The target is a PE family protein from Nocardia.

Target sequence: MGIPQIDFGNAEIKALNEAVANGSFSITAEAAHEAKHQYDVMLTEIARVRQQVNRATHVTGFGGFQSAQELQAGFANKATDGVAVVDQLSDAVRQVQIAYLRAGKQFEEADQVNADRLRRLANTTQDNGDAS

Starting minibinder sequence: DDDDDDDEEFEEYEEEFEDIDDEIEEEFSDDNPALKLLVAPLLAIFNALVQKAEEEGDEELEELAAIAYKIIVKQVKALVKFAKKKN

In silico complex, binder last:
Amino acid sequence: MGIPQIDFGNAEIKALNEAVANGSFSITAEAAHEAKHQYDVMLTEIARVRQQVNRATHVTGFGGFQSAQELQAGFANKATDGVAVVDQLSDAVRQVQIAYLRAGKQFEEADQVNADRLRRLANTTQDNGDAS
Amino acid sequence: DDDDDDDEEFEEYEEEFEDIDDEIEEEFSDDNPALKLLVAPLLAIFNALVQKAEEEGDEELEELAAIAYKIIVKQVKALVKFAKKKN
Repeated sequence: MGIPQIDFGNAEIKALNEAVANGSFSITAEAAHEAKHQYDVMLTEIARVRQQVNRATHVTGFGGFQSAQELQAGFANKATDGVAVVDQLSDAVRQVQIAYLRAGKQFEEADQVNADRLRRLANTTQDNGDAS
Repeated sequence: DDDDDDDEEFEEYEEEFEDIDDEIEEEFSDDNPALKLLVAPLLAIFNALVQKAEEEGDEELEELAAIAYKIIVKQVKALVKFAKKKN
């Protein structure tokens, strides 16, 4: 667990959330729903990238040589770091999506996205092989 | 001629990024705090990813940055057009 957390705009997201909470920033409900849709498209594309990076963590087919197995482990470790970066990126995009929904006063929908976001974070940890 | 595609992608995304920033400022006579609030987190996400890729010299992080850049640019362009056309 040596991968440092990447700051994907935490201060900027906080500033947006504070401006929404203070009433300094708002958008129409229609704009909020359009933004949510665009970010859902973005998250879908990021998920496709995640699949490509995740395939590299499961590289097999190097021969039976010891050095080939060590090279394969090195590639898998580097791809695992890439999956962690992509997951942190997806989480930051969801945080922005939630902020836009709140700015459009779509609070129930924002809460649903946030619950899904937290559920995904928990499932990612458990999907790493903790079945019971 | 044959080797230009990869280099063109890097140069294109830098130029599009600068063009979008310039167009936002030209289209609004004053600094629009709503537009700044919308765009700032996206720019911070991209800059953090690029900076991490440069610090580590990691080709896979560079590929992720290029893909994220294209996605973020598309979303920023859509948000700018939507905000300009409707409030």

All structures and binding outcomes here are computed predictions, and none is an experimental measurement.

The first candidate combines A48D, D58E and L64Y. In the starting design, our initial baseline, binder A48 on helix 2 rests against target F8, loop residue D58 grazes target K78, and L64 on helix 3 meets target V49. Assuming the binder acquires these changes, the complex is predicted to be less stable. No reliable binding arrangement emerges. A charge beside the ring of target F8 may be costly, but the changes cannot be judged separately. The baseline stays.

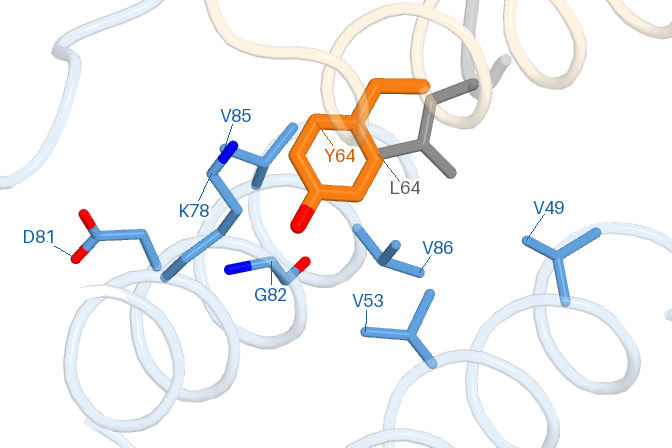
Binder L64Y near target V49, V53 and V85, with the old side chain gray, the new one orange and target residues blue. Here and below, any dashes link polar atoms that lie close in one sampled model; the description keeps to bonds found in a majority of the models.

Next, A78W replaces a helix 3 alanine that has no consistent contact with the target. It seems from the prediction that this variant binds far more strongly than the baseline. The tryptophan lies against target E34, A35 and Q38, and its broad ring probably covers surface that alanine cannot reach. The binder also shifts, losing some helix 2 contacts while its K74 forms a salt bridge with target E45. A78W is carried forward.

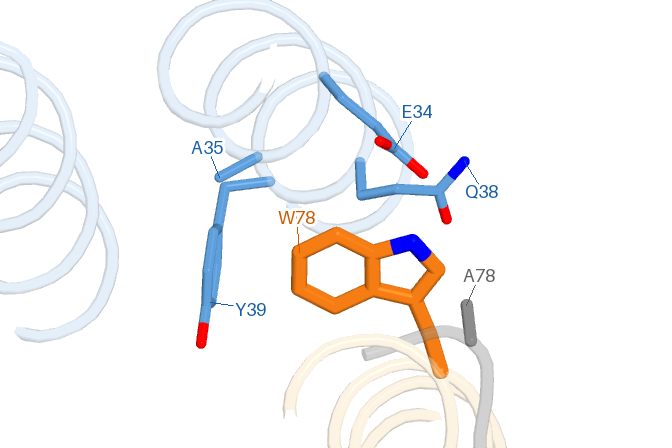
Binder A78W with target E34, A35, Q38 and Y39.

D6E, I67G and L79A come together. Binder D6 on helix 1 has no regular partner, while on helix 3, I67 brushes target V49 and L79 leans on target Y100. The predicted effect on binding is strongly unfavorable, and the candidate is dropped. The binder can no longer be placed with confidence. Trimming two hydrophobic side chains could weaken packing, and glycine could loosen the helix.

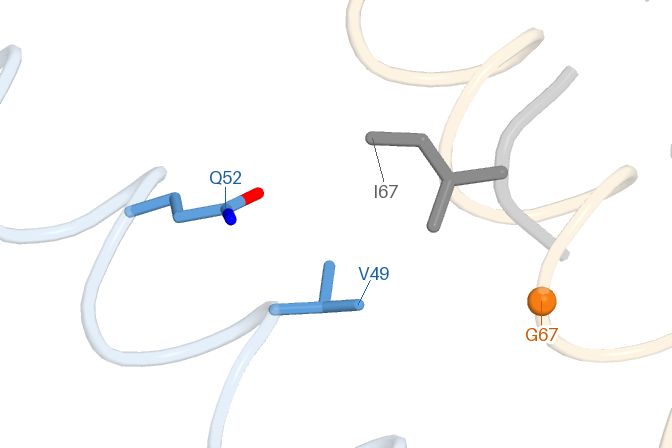
Binder I67G, laid onto the earlier design's pose, beside target V49 and Q52.

Q75V alters a helix 3 glutamine that touches target Y39 and M42. With this change, the complex is expected to be less stable, so glutamine stays. Valine meets target Q38, Y39 and Y100, but the binder moves, parting its L42 from target M42 and its L64 from target V85 and V86. The short, branched side chain may fit locally at the expense of packing elsewhere.

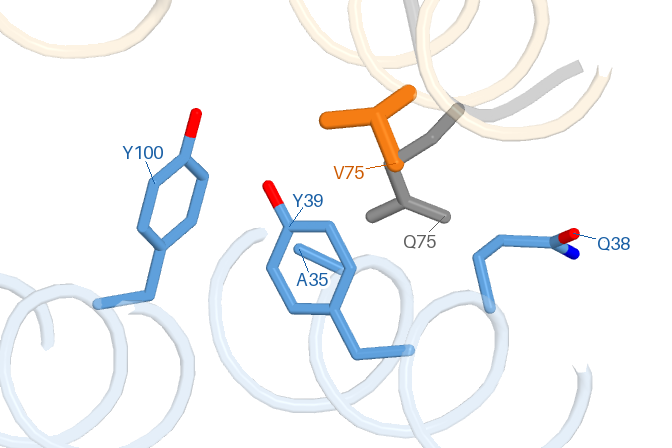
Binder Q75V among target Q38, Y39 and Y100, with the old binder laid onto the new pose.

A48G removes the helix 2 methyl group that sits against target F8. The variant appears, as modelled, to bind less strongly than the baseline and is set aside. Glycine only skims target I6 and D7. Both the lost contact with the ring and glycine's low helix propensity are plausible causes.

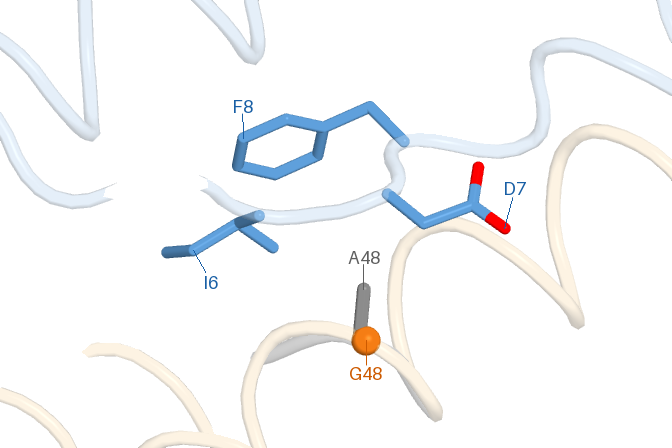
Binder A48G beside target I6, D7 and F8.

I45R replaces a helix 2 isoleucine nestled among target F8, L89 and A92. The computed verdict is strongly unfavorable, and isoleucine is retained. No dependable docking is found, probably because this nonpolar patch offers nothing to compensate for burying arginine's charge.

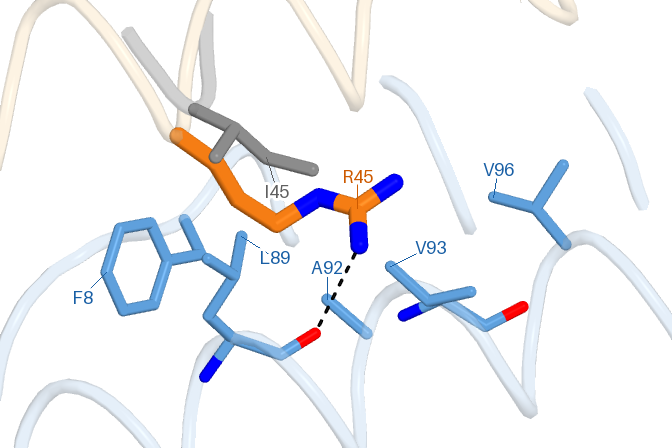
Binder I45R with target F8, L89, A92, V93 and V96.

A40K lengthens a helix 2 residue that touches target E12. If the binder takes this change, the complex is predicted to be much less stable, so the baseline stands. Lysine still touches target E12 but forms no salt bridge, despite their opposite charges. The binder shifts, and its K74 loses the salt bridge to target E45. A long side chain may be hard to accommodate here.

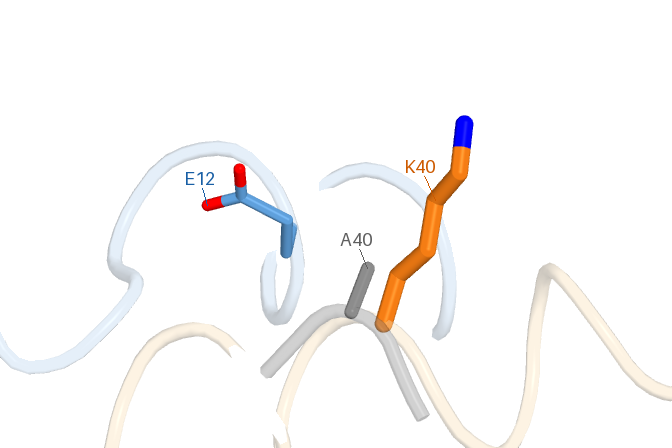
Binder A40K next to target E12.

L37V shortens a helix 2 leucine lying against target A15 and L16. In the prediction, this variant seems to bind far less strongly than the baseline, and it is discarded. Valine keeps target L16 but loses A15, and the binder moves, drawing its L64 away from target V85 and V86. Leucine's extra reach probably helps to seat the helix.

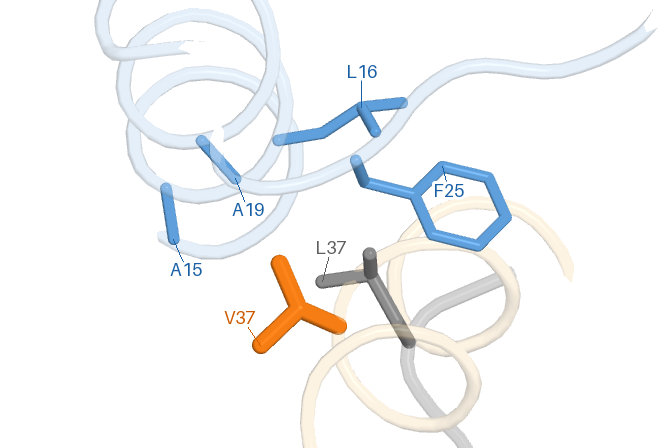
Binder L37V with target A15, L16, A19 and F25.

Another candidate joins L37V and A48G with E60P. Binder L37 contacts target A15 and L16, binder A48 contacts target F8, and binder E60, early in helix 3, contacts target K78. The predicted effect is strongly unfavorable, and nothing is kept. The binder's position becomes uncertain. Since L37V and A48G each hurt alone, the result says little about the proline.

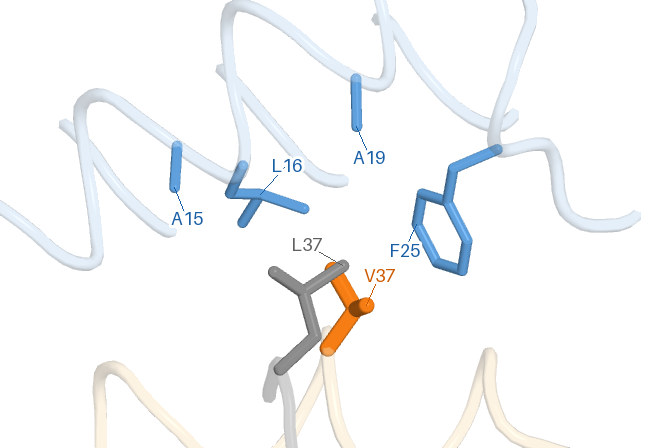
The L37V change of this combination, near target A15, L16, A19 and F25.

Q75E puts a negative charge on the helix 3 residue that meets target Y39 and M42. Assuming the binder acquires it, the complex is expected to be more stable. Glutamate lies against target A35 and Y39, although it also approaches the like charge of target E34. The binder resettles, giving up some contacts while its A34 regains target F25 and its L38 gains target I27 and a backbone hydrogen bond to target Y100. The contacts do not fully explain the gain, since some also return with Q75V. Q75E joins A78W in the baseline.

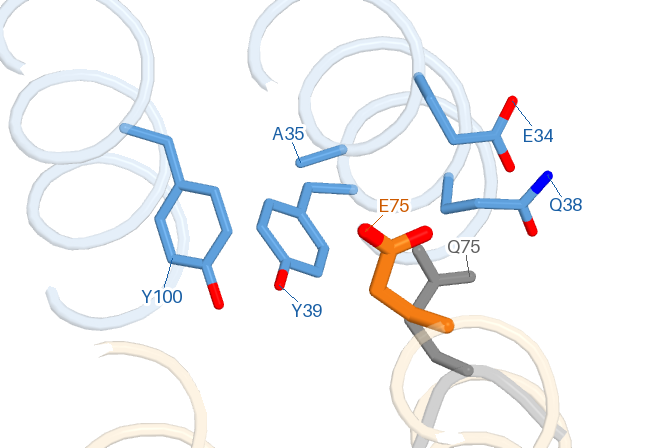
Binder Q75E near target E34, A35 and Y39, with the old binder laid onto the new pose.

K86Q changes a loop residue near the binder's C terminus that has no lasting target contact. The modelled variant seems to bind less strongly than the baseline and is not adopted. Glutamine reaches target I27, but in the shifted complex binder L38 loses that same partner and binder L49 leaves target L89. The rearrangement may cost more than it returns.

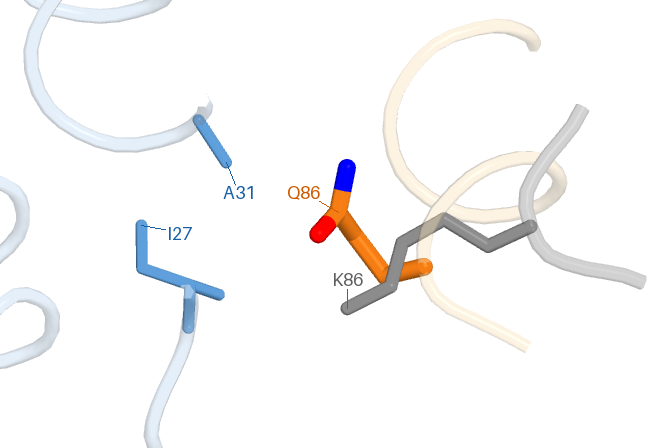
Binder K86Q near target I27 and A31, with the old binder laid onto the new pose.

A48G is now applied to the updated baseline, where the alanine still rests on target F8. The computed effect on binding is strongly unfavorable, and alanine remains. This time no trustworthy arrangement is found, which again suggests that the methyl group matters for packing, helix stability or both.

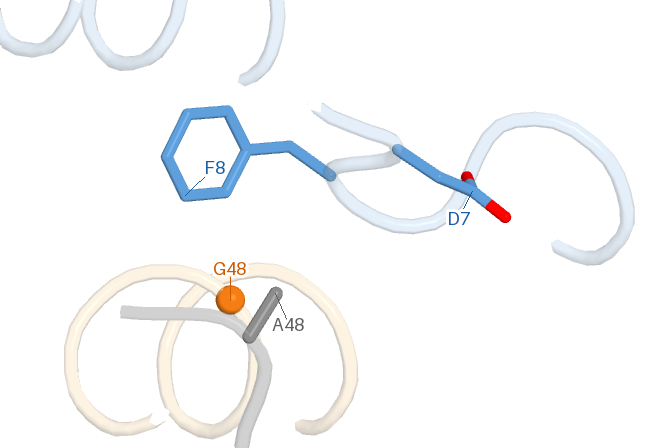
Binder A48G, laid onto the earlier design's pose, beside target D7 and F8.

L79Y exchanges the helix 3 leucine that leans on target Y100 for an aromatic residue. With it, the complex is predicted to be much less stable, so leucine stays. The tyrosine finds no consistent partner, and although some contacts appear elsewhere, binder L38 loses target I27 and binder I71 loses target V41. The larger, more rigid ring probably cannot fit where leucine does.

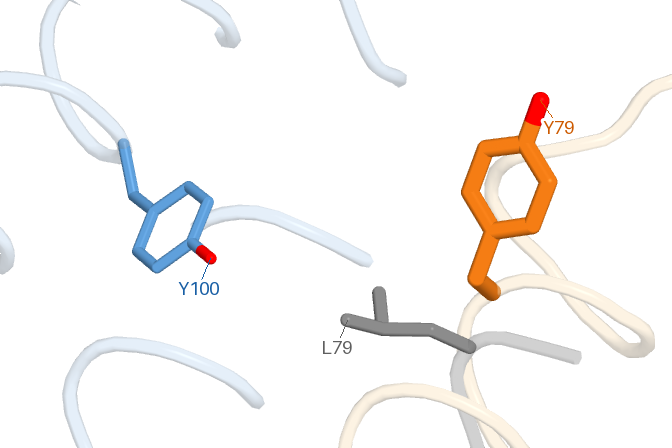
Binder L79Y and target Y100.

A34E, L37V and A48G all fall on helix 2. Binder A34 touches target F25, binder L37 touches target A15, L16 and F25, and binder A48 touches target F8. It seems that this variant, as computed, binds far less strongly than the baseline, and it is dropped. Its placement on the target is unresolved. A charge beside target F25 might be unwelcome, but the other two changes could account for the loss.

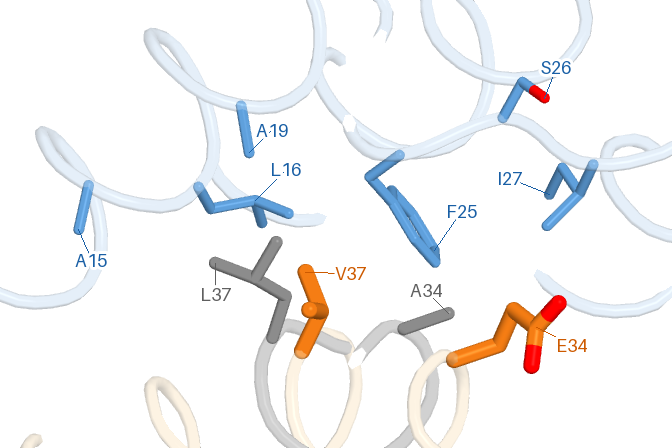
Binder L37V and A34E near target A15, L16, F25 and I27.

E56L, D58L and E60P replace three acidic residues around the turn from helix 2 to helix 3. Binder E56 grazes target K78, binder D58 has no regular partner, and binder E60 now meets target V53. The predicted effect on binding is favorable. Binder L56 settles against target D81, L58 against target K78, and P60 against target Q52 and V53. Nearby, binder L64 gains target L89 while binder L61 loses target V85. The leucines may cover the nonpolar stems of charged side chains, and proline often suits the start of a helix, but no single change can be credited. All three enter the baseline.

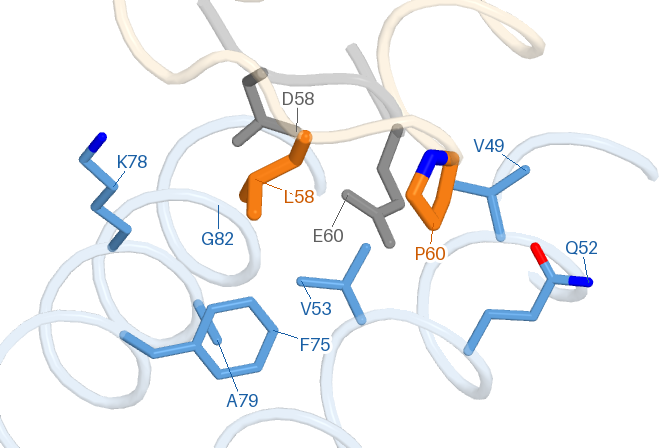
Binder E60P and D58L with target Q52, V53, F75 and K78.

A44G trims a helix 2 alanine that contacts target E12. If the binder acquires it, the complex is expected to be about as stable as before. Glycine lightly brushes target D7, F8 and G9, and binder I45 gains target V93, perhaps offsetting the missing methyl group. The baseline is unchanged.

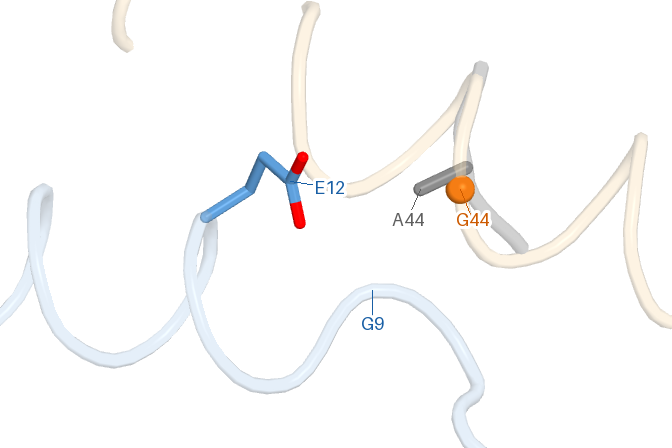
Binder A44G beside target G9 and E12.

K52Q removes the charge from a helix 2 residue lying against target I6 and V85. The variant appears in the prediction to bind about as strongly as the baseline. Glutamine keeps both partners, suggesting that the side chain's carbon stem matters more than its charge. Lysine is retained.

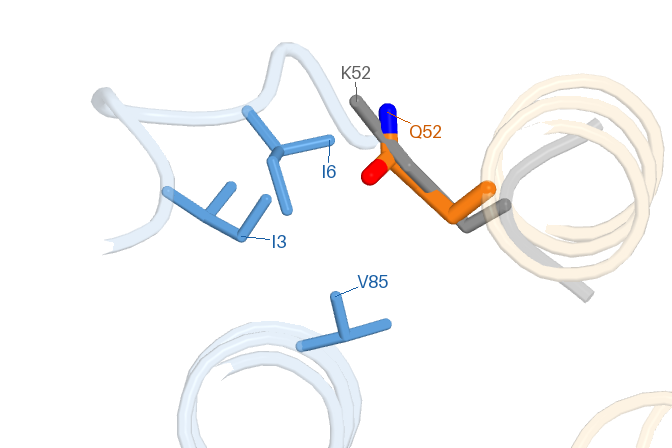
Binder K52Q with target I3, I6 and V85.

A40S adds a hydroxyl to the helix 2 alanine beside target E12. The computed verdict is neutral, and alanine stays. Serine preserves the contact. Taken with A40K, this suggests that the position tolerates polarity provided the side chain is small.

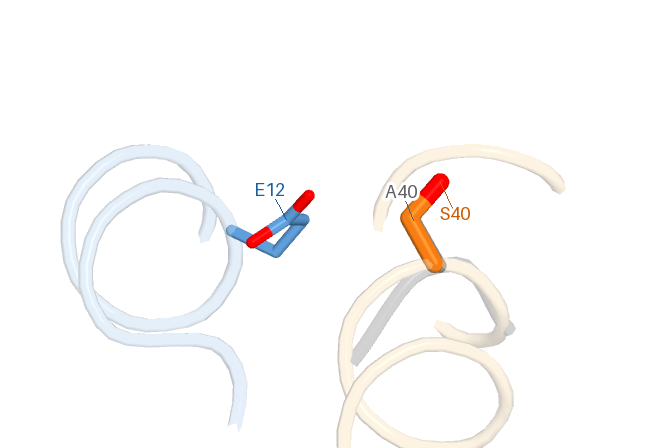
Binder A40S next to target E12.

K86Q is tried on the current baseline, where the loop lysine still lacks a target partner. With this change, the complex is predicted to be about as stable as before, and the baseline holds. Glutamine now stays clear of the target too, so its earlier penalty may have come from the accompanying shift.

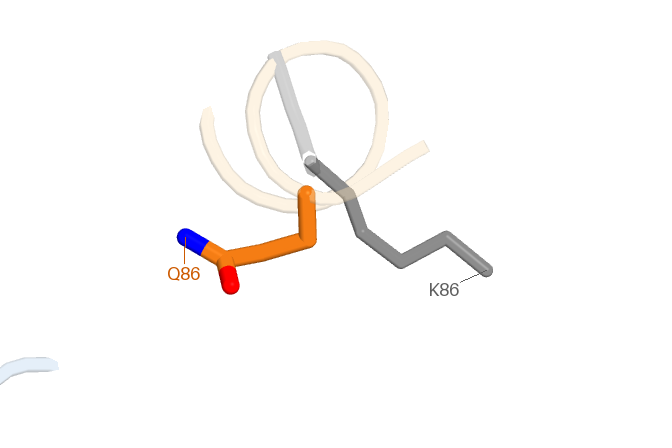
Binder K86Q, with no target residue close enough to be drawn.

The best design carries E56L, D58L, E60P, Q75E and A78W. It is predicted to bind far better than the start, with a confidently modelled interface.

Final sequence: DDDDDDDEEFEEYEEEFEDIDDEIEEEFSDDNPALKLLVAPLLAIFNALVQKAEELGLEPLEELAAIAYKIIVKEVKWLVKFAKKKN

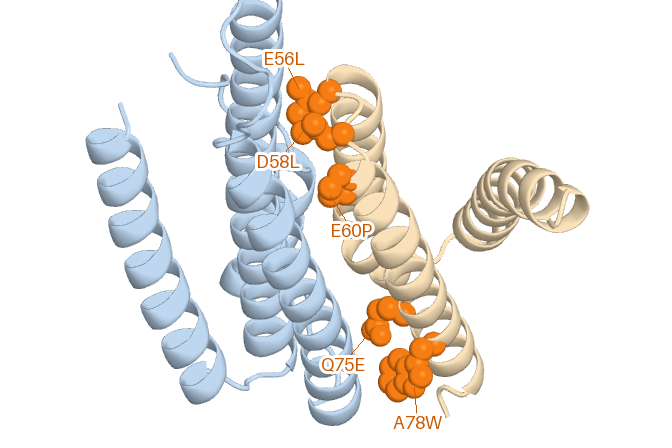
The whole final complex, with the target pale blue, the binder pale orange and side chains that differ from the start as orange spheres.

Against this target, the predictions favor two helices presenting a largely hydrophobic face. On helix 2, they favor leucine at binder position 37 against target A15, L16 and F25, isoleucine at 45 against target F8 and A92, and alanine at 48 against target F8. Binder position 40 suits a small residue, while 44 tolerates glycine and 52 glutamine. Binder L38, P41, L42, L49, L64 and I71 add nonpolar packing, though none is tested alone.

On helix 3, the clearest predicted gain comes from tryptophan at binder position 78, which ends up covering target E30, A31 and E34. Glutamate is preferred at binder position 75 and leucine at 79. At the turn between the helices, binder L56, L58 and P60 are favored as a group over acidic residues.

The changes to avoid in the binder, according to the predictions, are valine at 37 or 75, lysine at 40, arginine at 45, glycine at 48 and tyrosine at 79. Added bulk seems to help where it reaches unused target surface, and to hurt where the existing side chain already fits.